How does a small helical protein grip a surface that mixes greasy leucines and flat aromatic rings with charged glutamates? It has to bury the hydrocarbon without leaving polar groups stranded away from water. That was the problem posed by this site on a bacterial PAS domain-containing protein.

The target sequence was: MTQRPLELILARNLMSALSTPAFLVDEGGLLVFYNEAAGMLLGKRFEELGTVGPQEWGSLFGPFDENGEPIPYDELPLVTAVRGGRPAHAELTVRSTDGTHHEVEVSAFPIQTPHGSQGAIAVFWPTANGNGAEPA

The series of variants began from this 68-residue minibinder: SPAELRRRVMARKVRVILRFLRAVKAENERALENGGGLSEQTKPAIRTLIRLVEALQAKGRARLARLQ

Structure prediction before any mutation:
Amino acid sequence: MTQRPLELILARNLMSALSTPAFLVDEGGLLVFYNEAAGMLLGKRFEELGTVGPQEWGSLFGPFDENGEPIPYDELPLVTAVRGGRPAHAELTVRSTDGTHHEVEVSAFPIQTPHGSQGAIAVFWPTANGNGAEPA
Amino acid sequence: SPAELRRRVMARKVRVILRFLRAVKAENERALENGGGLSEQTKPAIRTLIRLVEALQAKGRARLARLQ
Repeated sequence: MTQRPLELILARNLMSALSTPAFLVDEGGLLVFYNEAAGMLLGKRFEELGTVGPQEWGSLFGPFDENGEPIPYDELPLVTAVRGGRPAHAELTVRSTDGTHHEVEVSAFPIQTPHGSQGAIAVFWPTANGNGAEPA
Repeated sequence: SPAELRRRVMARKVRVILRFLRAVKAENERALENGGGLSEQTKPAIRTLIRLVEALQAKGRARLARLQ
């Protein structure tokens, strides 16, 4: 019976201690974990949401481009990192559960294992914009 | 100015992240150096974590340079 790769477990432990929002997905885009800072940003703790697929987390949180348009799934930094096997970076907007939009700078990095890429982590960096990229 | 203050706040937050990442990297490097008891599964996973940390540090340093 296959266990979750140790690389994902270690990435989750790293994310749990980060002070900035972070998300972890597997190679199929299934949301495996997000940290407390991300929960504050989104308005819902990971323990309340649980593991969900890209259709659901996309519907809940966006994201949106600088024009407010939904970003196609294949163009999301997290997805391009999983599929391309290299880092991806973008500015985008996410929607919290209360309807508030937050401008964030995202860096997504693939997680490599001996069996290939097993997913990616996305990290949201502090931004200068006053519209809420700085969760508590 | 408000803009300068906000940049300084952001820079401080990035420095906190970078300091944490440095500590994580050092801890895991020590684990590899002392790794006589580590499994064949564990050593590659620690190396993968270190590479992830290094990528995060590089991006954080670039952001810090942009904020200054």

Two binder helices faced the target, and each candidate was built on the running best and compared with it. All structures and outcomes were computed, and none was measured in an experiment.

## Candidate 1: L49A/L52M

We begin on the binder's second helix with L49A/L52M. Leucine 49 had touched target L10 and L14, and leucine 52 target L14, F109 and I121. Predicted affinity was far lower. No reliable binding pose emerged, so lost hydrophobic packing was only a possible explanation.

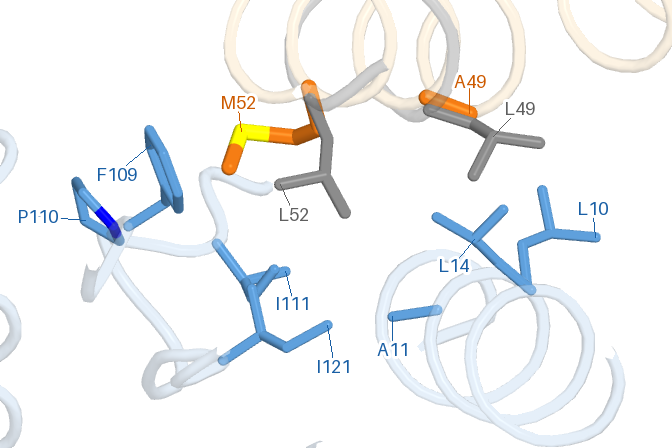
L49A/L52M laid onto the earlier pose near target L10, L14, F109 and I121, with old side chains gray, new ones orange and target residues blue. Here and below, any dashes link polar atoms that lie close in one sampled model; some don't hold up in repeat predictions, and the text doesn't count them.

## Candidate 2: I17F

On the first helix, I17F replaced an isoleucine that lay against target T20 and W125. The modelled interface improved, and this became the running best. The ring kept both partners and reached target L18, probably filling the space better, although binder L52 lost touch with target L14.

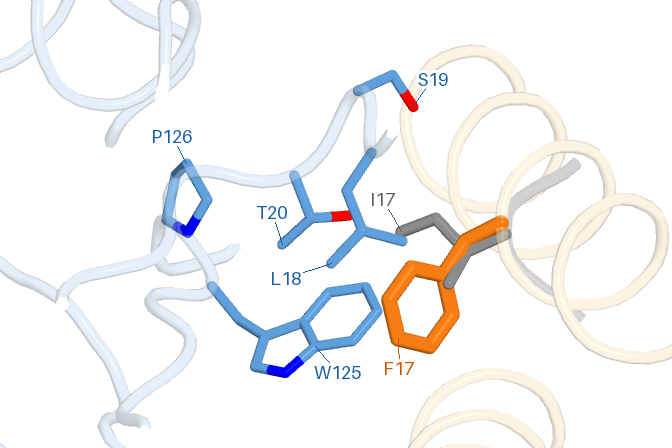
I17F beside target L18, T20 and W125.

## Candidate 3: F17V/R66Y

F17V/R66Y shrank that same ring and replaced the second-helix arginine that formed a salt bridge with target E105. The pair was predicted to be damaging. Valine fell short of target L18, and tyrosine found no steady partner. Either loss could have mattered, even with binder L52 and V53 now touching target L14.

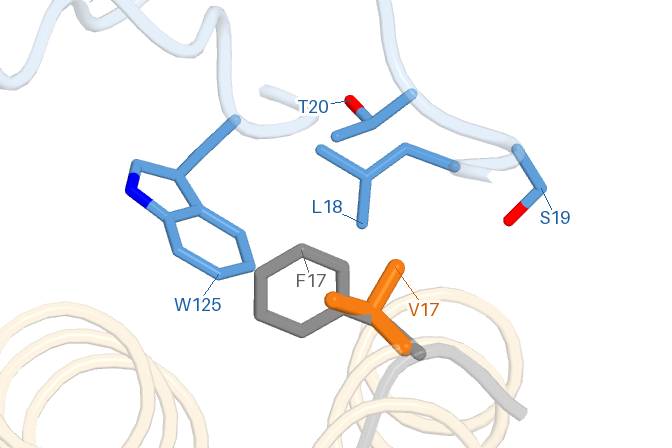
F17V with target L18, T20 and W125.

## Candidate 4: T42V/L52M

Next came T42V/L52M on the second helix, where threonine had met target L6 and leucine had met target F109 and I121. The modelled interface deteriorated. Valine preserved its contact, while methionine traded target F109 for A11 and I111. That shift may have been costly, but neither substitution was tested alone.

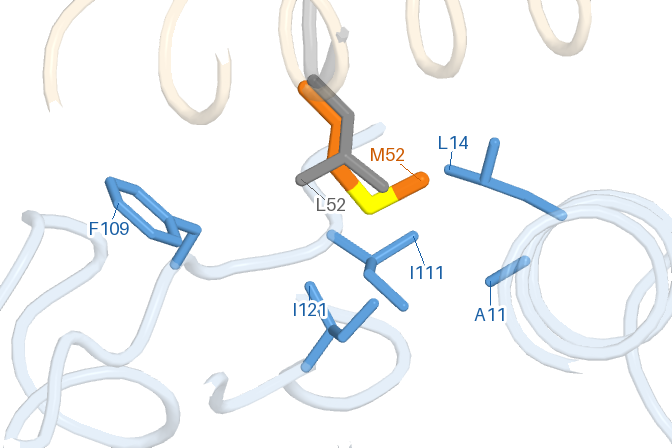
L52M among target A11, F109, I111 and I121.

## Candidate 5: V24L/L56F

V24L/L56F enlarged one side chain on each helix, a valine against target L14 and a leucine against target F109. This was predicted to be severely damaging. The binder could no longer be placed with confidence, perhaps because added bulk at one or both positions held the surfaces apart.

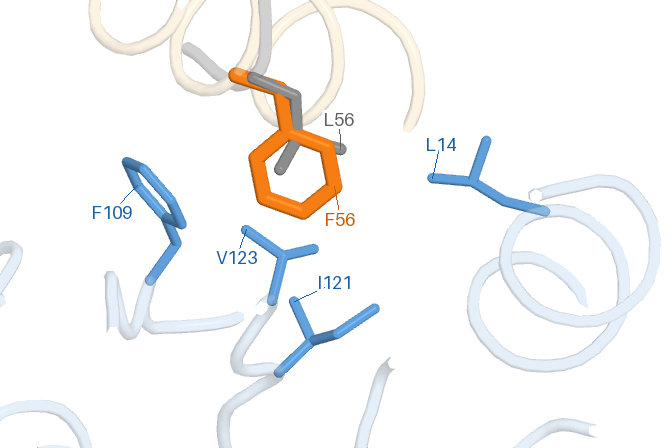
L56F near target L14, F109, I121 and V123.

## Candidate 6: A45I

A45I put a branched side chain where a small second-helix alanine had rested on target L6 and E7. Predicted affinity was lower. Isoleucine additionally reached target L10, but binder L49 lost both target L10 and L14. The new contact apparently came at a neighbor's expense.

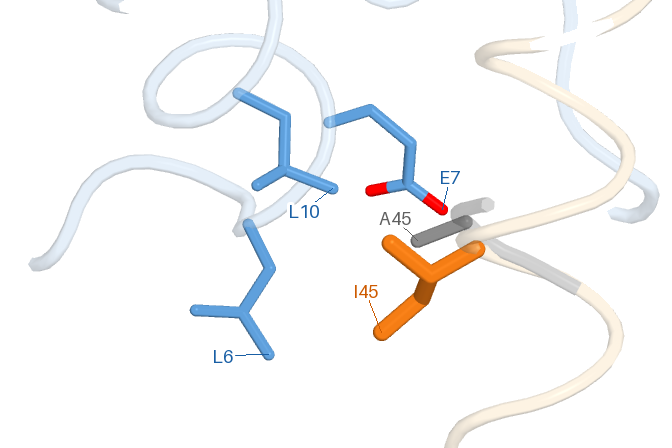
A45I facing target L6, E7 and L10.

## Candidate 7: P44E/K59H

P44E/K59H changed two second-helix residues: a proline with no steady partner, and a lysine that paired with target E105 and lay on S107 and F109. The modelled interface improved greatly, and both substitutions were carried forward.

Glutamate only grazed target P114. Histidine gave up the salt bridge, kept the packing and made a hydrogen bond to target W125, while binder L52 left target F109. The new bond may have helped, as may removing a proline from a helix, but their contributions could not be separated.

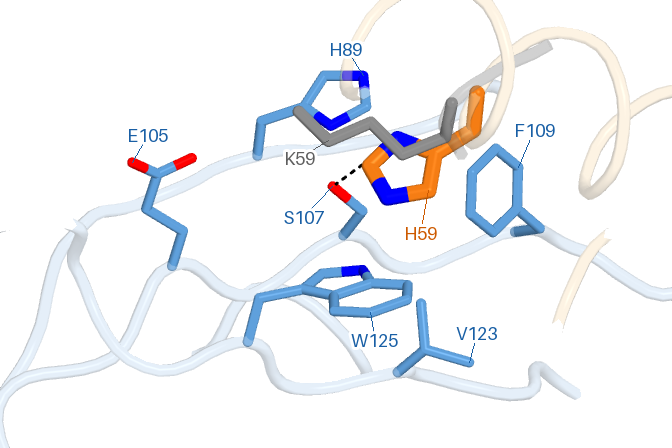
K59H amid target E105, S107, F109 and W125.

## Candidate 8: R63P

R63P, late in the second helix, replaced an arginine that paired with target E105, leaned on W125 and hydrogen-bonded to the backbone of P126. Predicted affinity was much lower. Proline made no lasting contact, and binder H59 lost its bond to target W125. Lacking a backbone amide hydrogen, proline probably disturbed the helix as well.

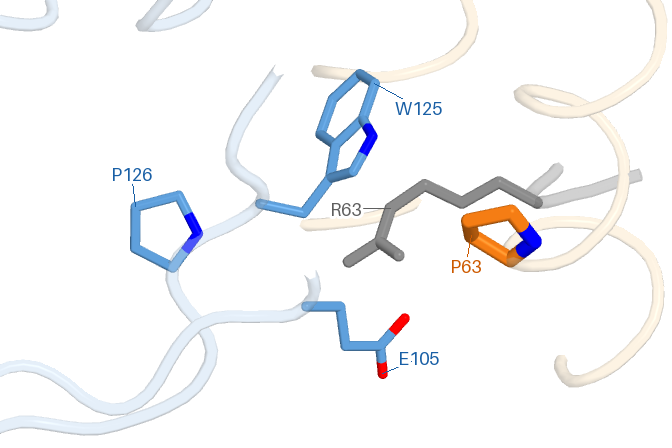
R63P opposite target E105, W125 and P126.

## Candidate 9: R63W

R63W offered the same arginine's partners a large aromatic ring. The modelled interface deteriorated sharply. Tryptophan lay against target E105 and W125 but made neither the salt bridge nor the backbone hydrogen bond. Its rigid bulk may have suited this spot less than a flexible chain.

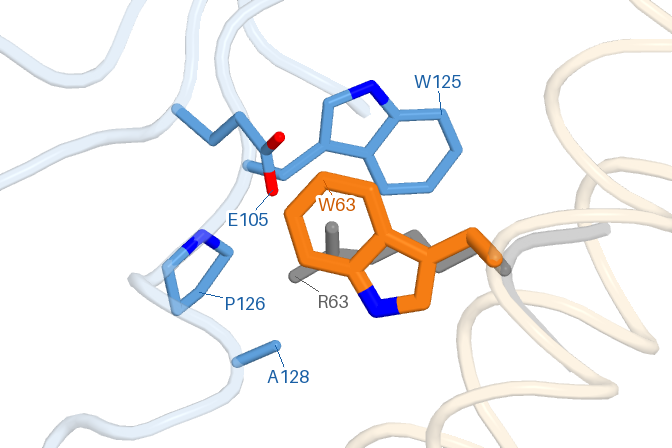
R63W alongside target E105, W125 and P126.

## Candidate 10: L56I

L56I merely moved a branch point in a second-helix side chain touching target F109. The substitution was predicted to be highly damaging. That contact survived, but binder F20 lost target L14, and binder H59 switched its hydrogen bond from target W125 to H89. Branching beside the backbone may have shifted how the binder sat.

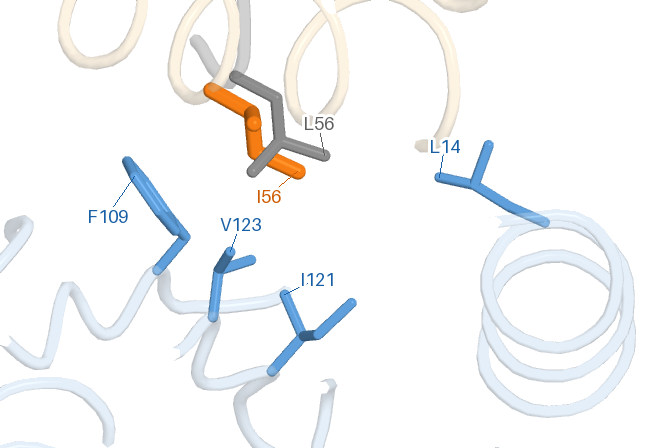
L56I with target L14, F109, I121 and V123.

## Candidate 11: K13E

K13E reversed the charge of a first-helix lysine that had no steady contact in the running best. Predicted affinity was about the same, and lysine stayed. Glutamate only brushed target W125, which binder H59 now also leaned on, suggesting that charge mattered little here.

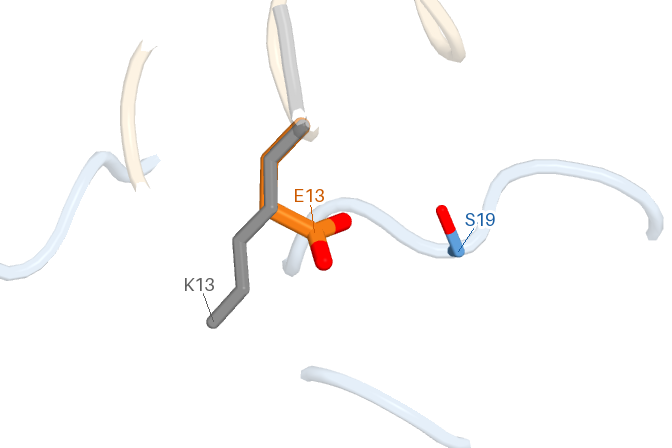
K13E near target S19.

## Candidate 12: A45F/R63K

A45F/R63K altered the alanine against target L6 and E7, and the arginine engaging target E105, W125 and P126. Predicted affinity was far lower. Phenylalanine kept alanine's partners, but binder T42 lost target L6. Lysine retained the salt bridge and packing without the backbone bond. Crowding at position 45 would fit the isoleucine result, though lysine could also have contributed.

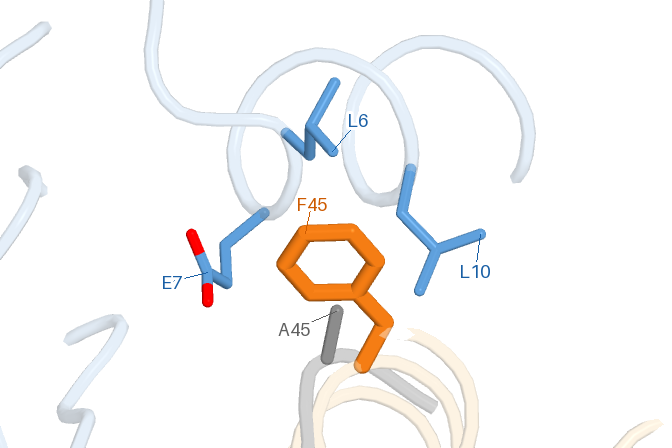
A45F beside target L6, E7 and L10.

## Candidate 13: F20V/L49H

F20V/L49H spanned both helices. Phenylalanine had covered target L14, A17 and L18, and leucine had touched target L10 and L14. The combination was predicted to be advantageous and became the running best.

Valine kept target A17 and L18, binder L21 now met target L14, and histidine retained leucine's partners. Binder R63 lost its bond to the target backbone. Repacking around target L14 might explain the gain, but neither substitution could be credited alone.

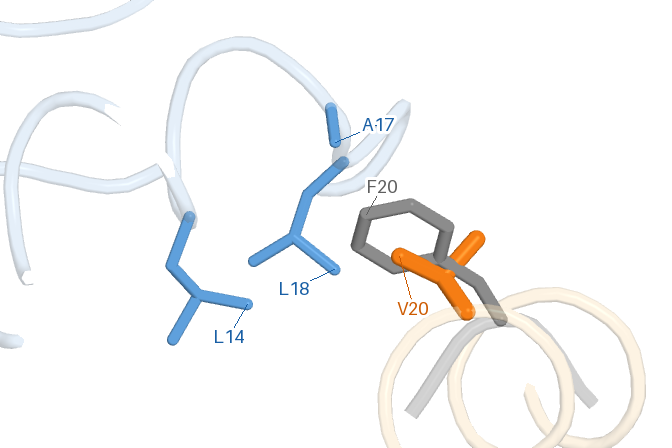
F20V against target L14, A17 and L18.

## Candidate 14: V9Y/M10E

On the first helix, V9Y/M10E replaced a valine without a regular partner and a methionine resting on target W125 and P126. The modelled interface was about as good, and neither substitution was kept. Tyrosine stayed unengaged and glutamate just skimmed target P126, so methionine's packing seemed dispensable.

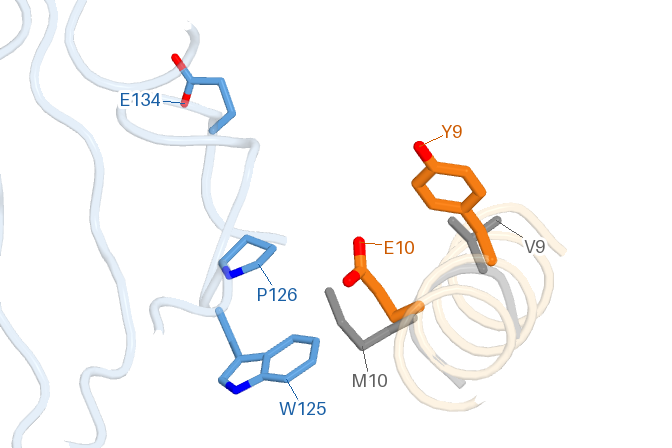
V9Y/M10E near target W125, P126 and E134.

## Candidate 15: M10L/R63L

M10L/R63L exchanged that methionine and the arginine still engaging target E105 and W125. The pair was predicted to be tolerated, leaving the running best unchanged. Both leucines preserved the earlier packing, and binder H59 touched target S107. The salt bridge disappeared, so in this setting a flexible, moderately sized chain against target W125 may have sufficed.

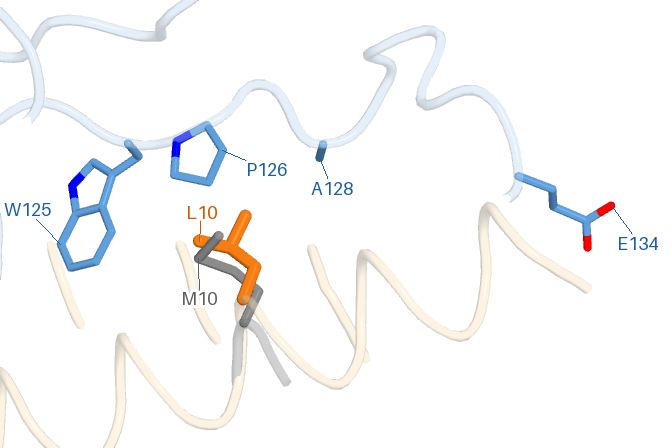
M10L with target W125, P126 and A128.

## Candidate 16: K13G

K13G removed a side chain that now only grazed target P135. Predicted affinity hardly moved, and the substitution was not retained. Glycine lightly met target W125, binder H59 reached target S107, and binder R63 recovered its bond to target P126. Again, position 13 appeared peripheral.

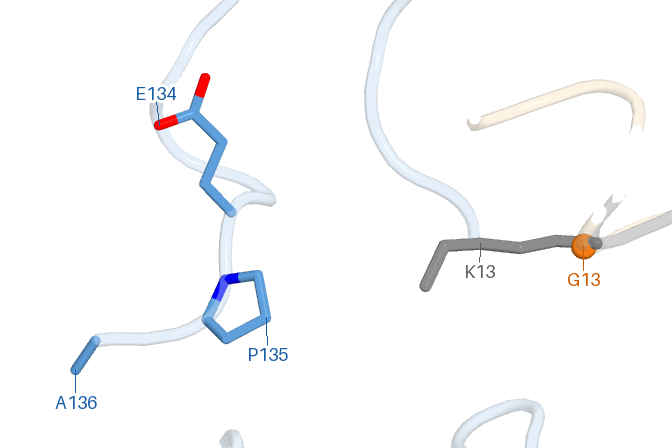
K13G near target E134, P135 and A136.

## Candidate 17: R51S

R51S shortened a second-helix arginine in glancing contact with target Q112. It was predicted to be tolerated but was not carried forward. Serine had no consistent partner, and presumably there had been little to lose.

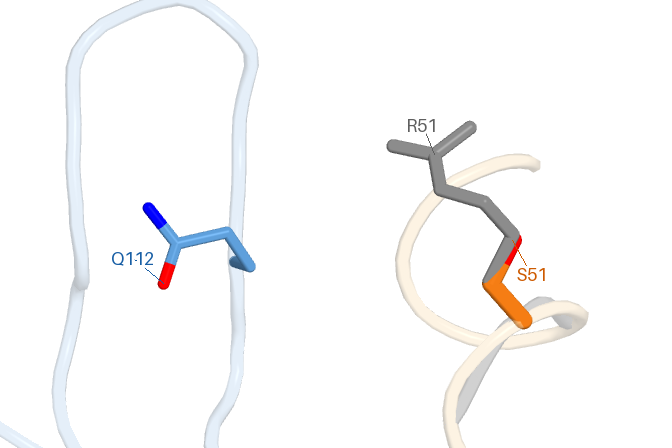
R51S beside target Q112.

## Candidate 18: H49W/L52I

H49W/L52I changed the histidine against target L10 and L14, and the leucine against target I111 and I121. The modelled interface deteriorated. Tryptophan added target A11, but isoleucine lost target I121 and binder T42 lost target L6. Despite new contacts elsewhere, the larger ring, the altered branching or both probably spoiled the fit.

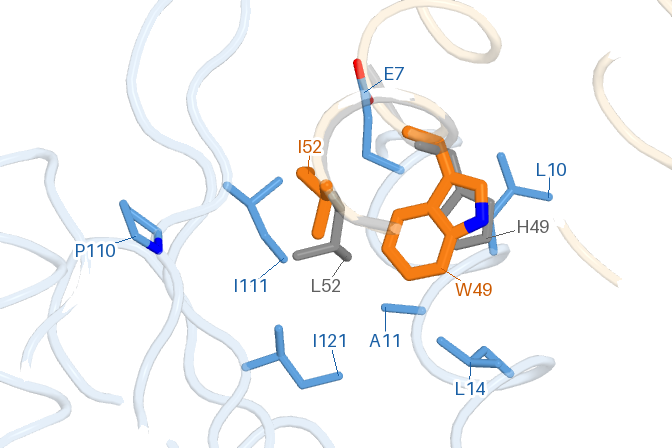
H49W/L52I among target L10, A11, L14, I111 and I121.

## Candidate 19: A55Y

A55Y placed an aromatic ring where a second-helix alanine had touched target F109. Predicted affinity was essentially unchanged, so alanine remained. Tyrosine also reached target P87 and P110, and the contacts did not explain why this brought no benefit.

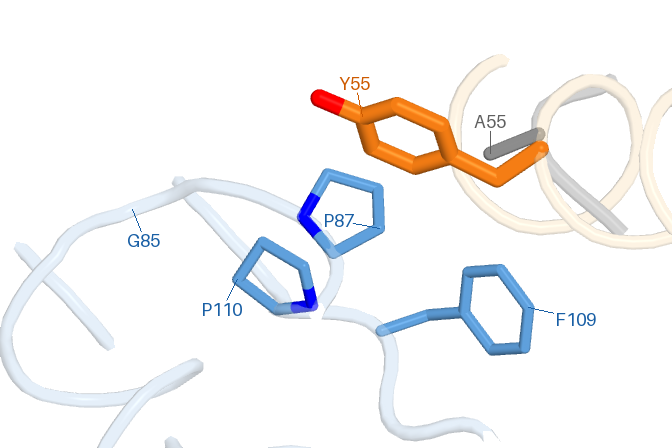
A55Y alongside target P87, F109 and P110.

## What the target asked of a binder

The best design overall was candidate 13, carrying I17F/F20V/P44E/L49H/K59H. Its interface was modelled with confidence, and its predicted affinity was far higher than that of the starting design.

Its sequence was: SPAELRRRVMARKVRVFLRVLRAVKAENERALENGGGLSEQTKEAIRTHIRLVEALQAHGRARLARLQ

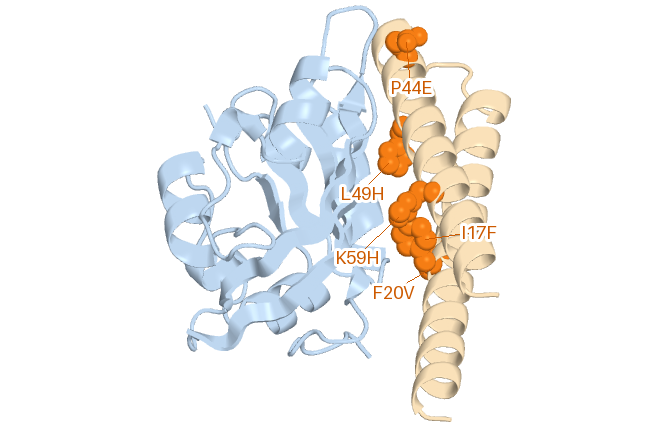
The whole final complex, with the target pale blue, the binder pale orange and the side chains of I17F/F20V/P44E/L49H/K59H as orange spheres.

On the binder's first helix, the predictions favored an aromatic ring at 17, spanning target L18, T20 and W125, with aliphatic residues at 20, 21 and 24 covering target L14, A17 and L18. On the second, they favored a small alanine at 45, leucine at 52 against target I111 and I121, and leucine at 56 against target F109. Histidine suited 49, against target L10 and L14, and 59, bonded to target W125, though these arrived together with valine at 20 and glutamate at 44, respectively. Arginines at 63 and 66 paired with target E105, although leucine at 63 was tolerated in one pairing.

Binder positions 9, 10, 13, 51 and 55 accepted the substitutions tried. The predictions argued against bulk at 45, isoleucine at 56, and proline or tryptophan at 63. Less firmly, since the evidence came from pairs, they disfavored replacing leucine at 52 or putting alanine or tryptophan at 49. Overall, they favored a close fit of shape over simply adding contacts.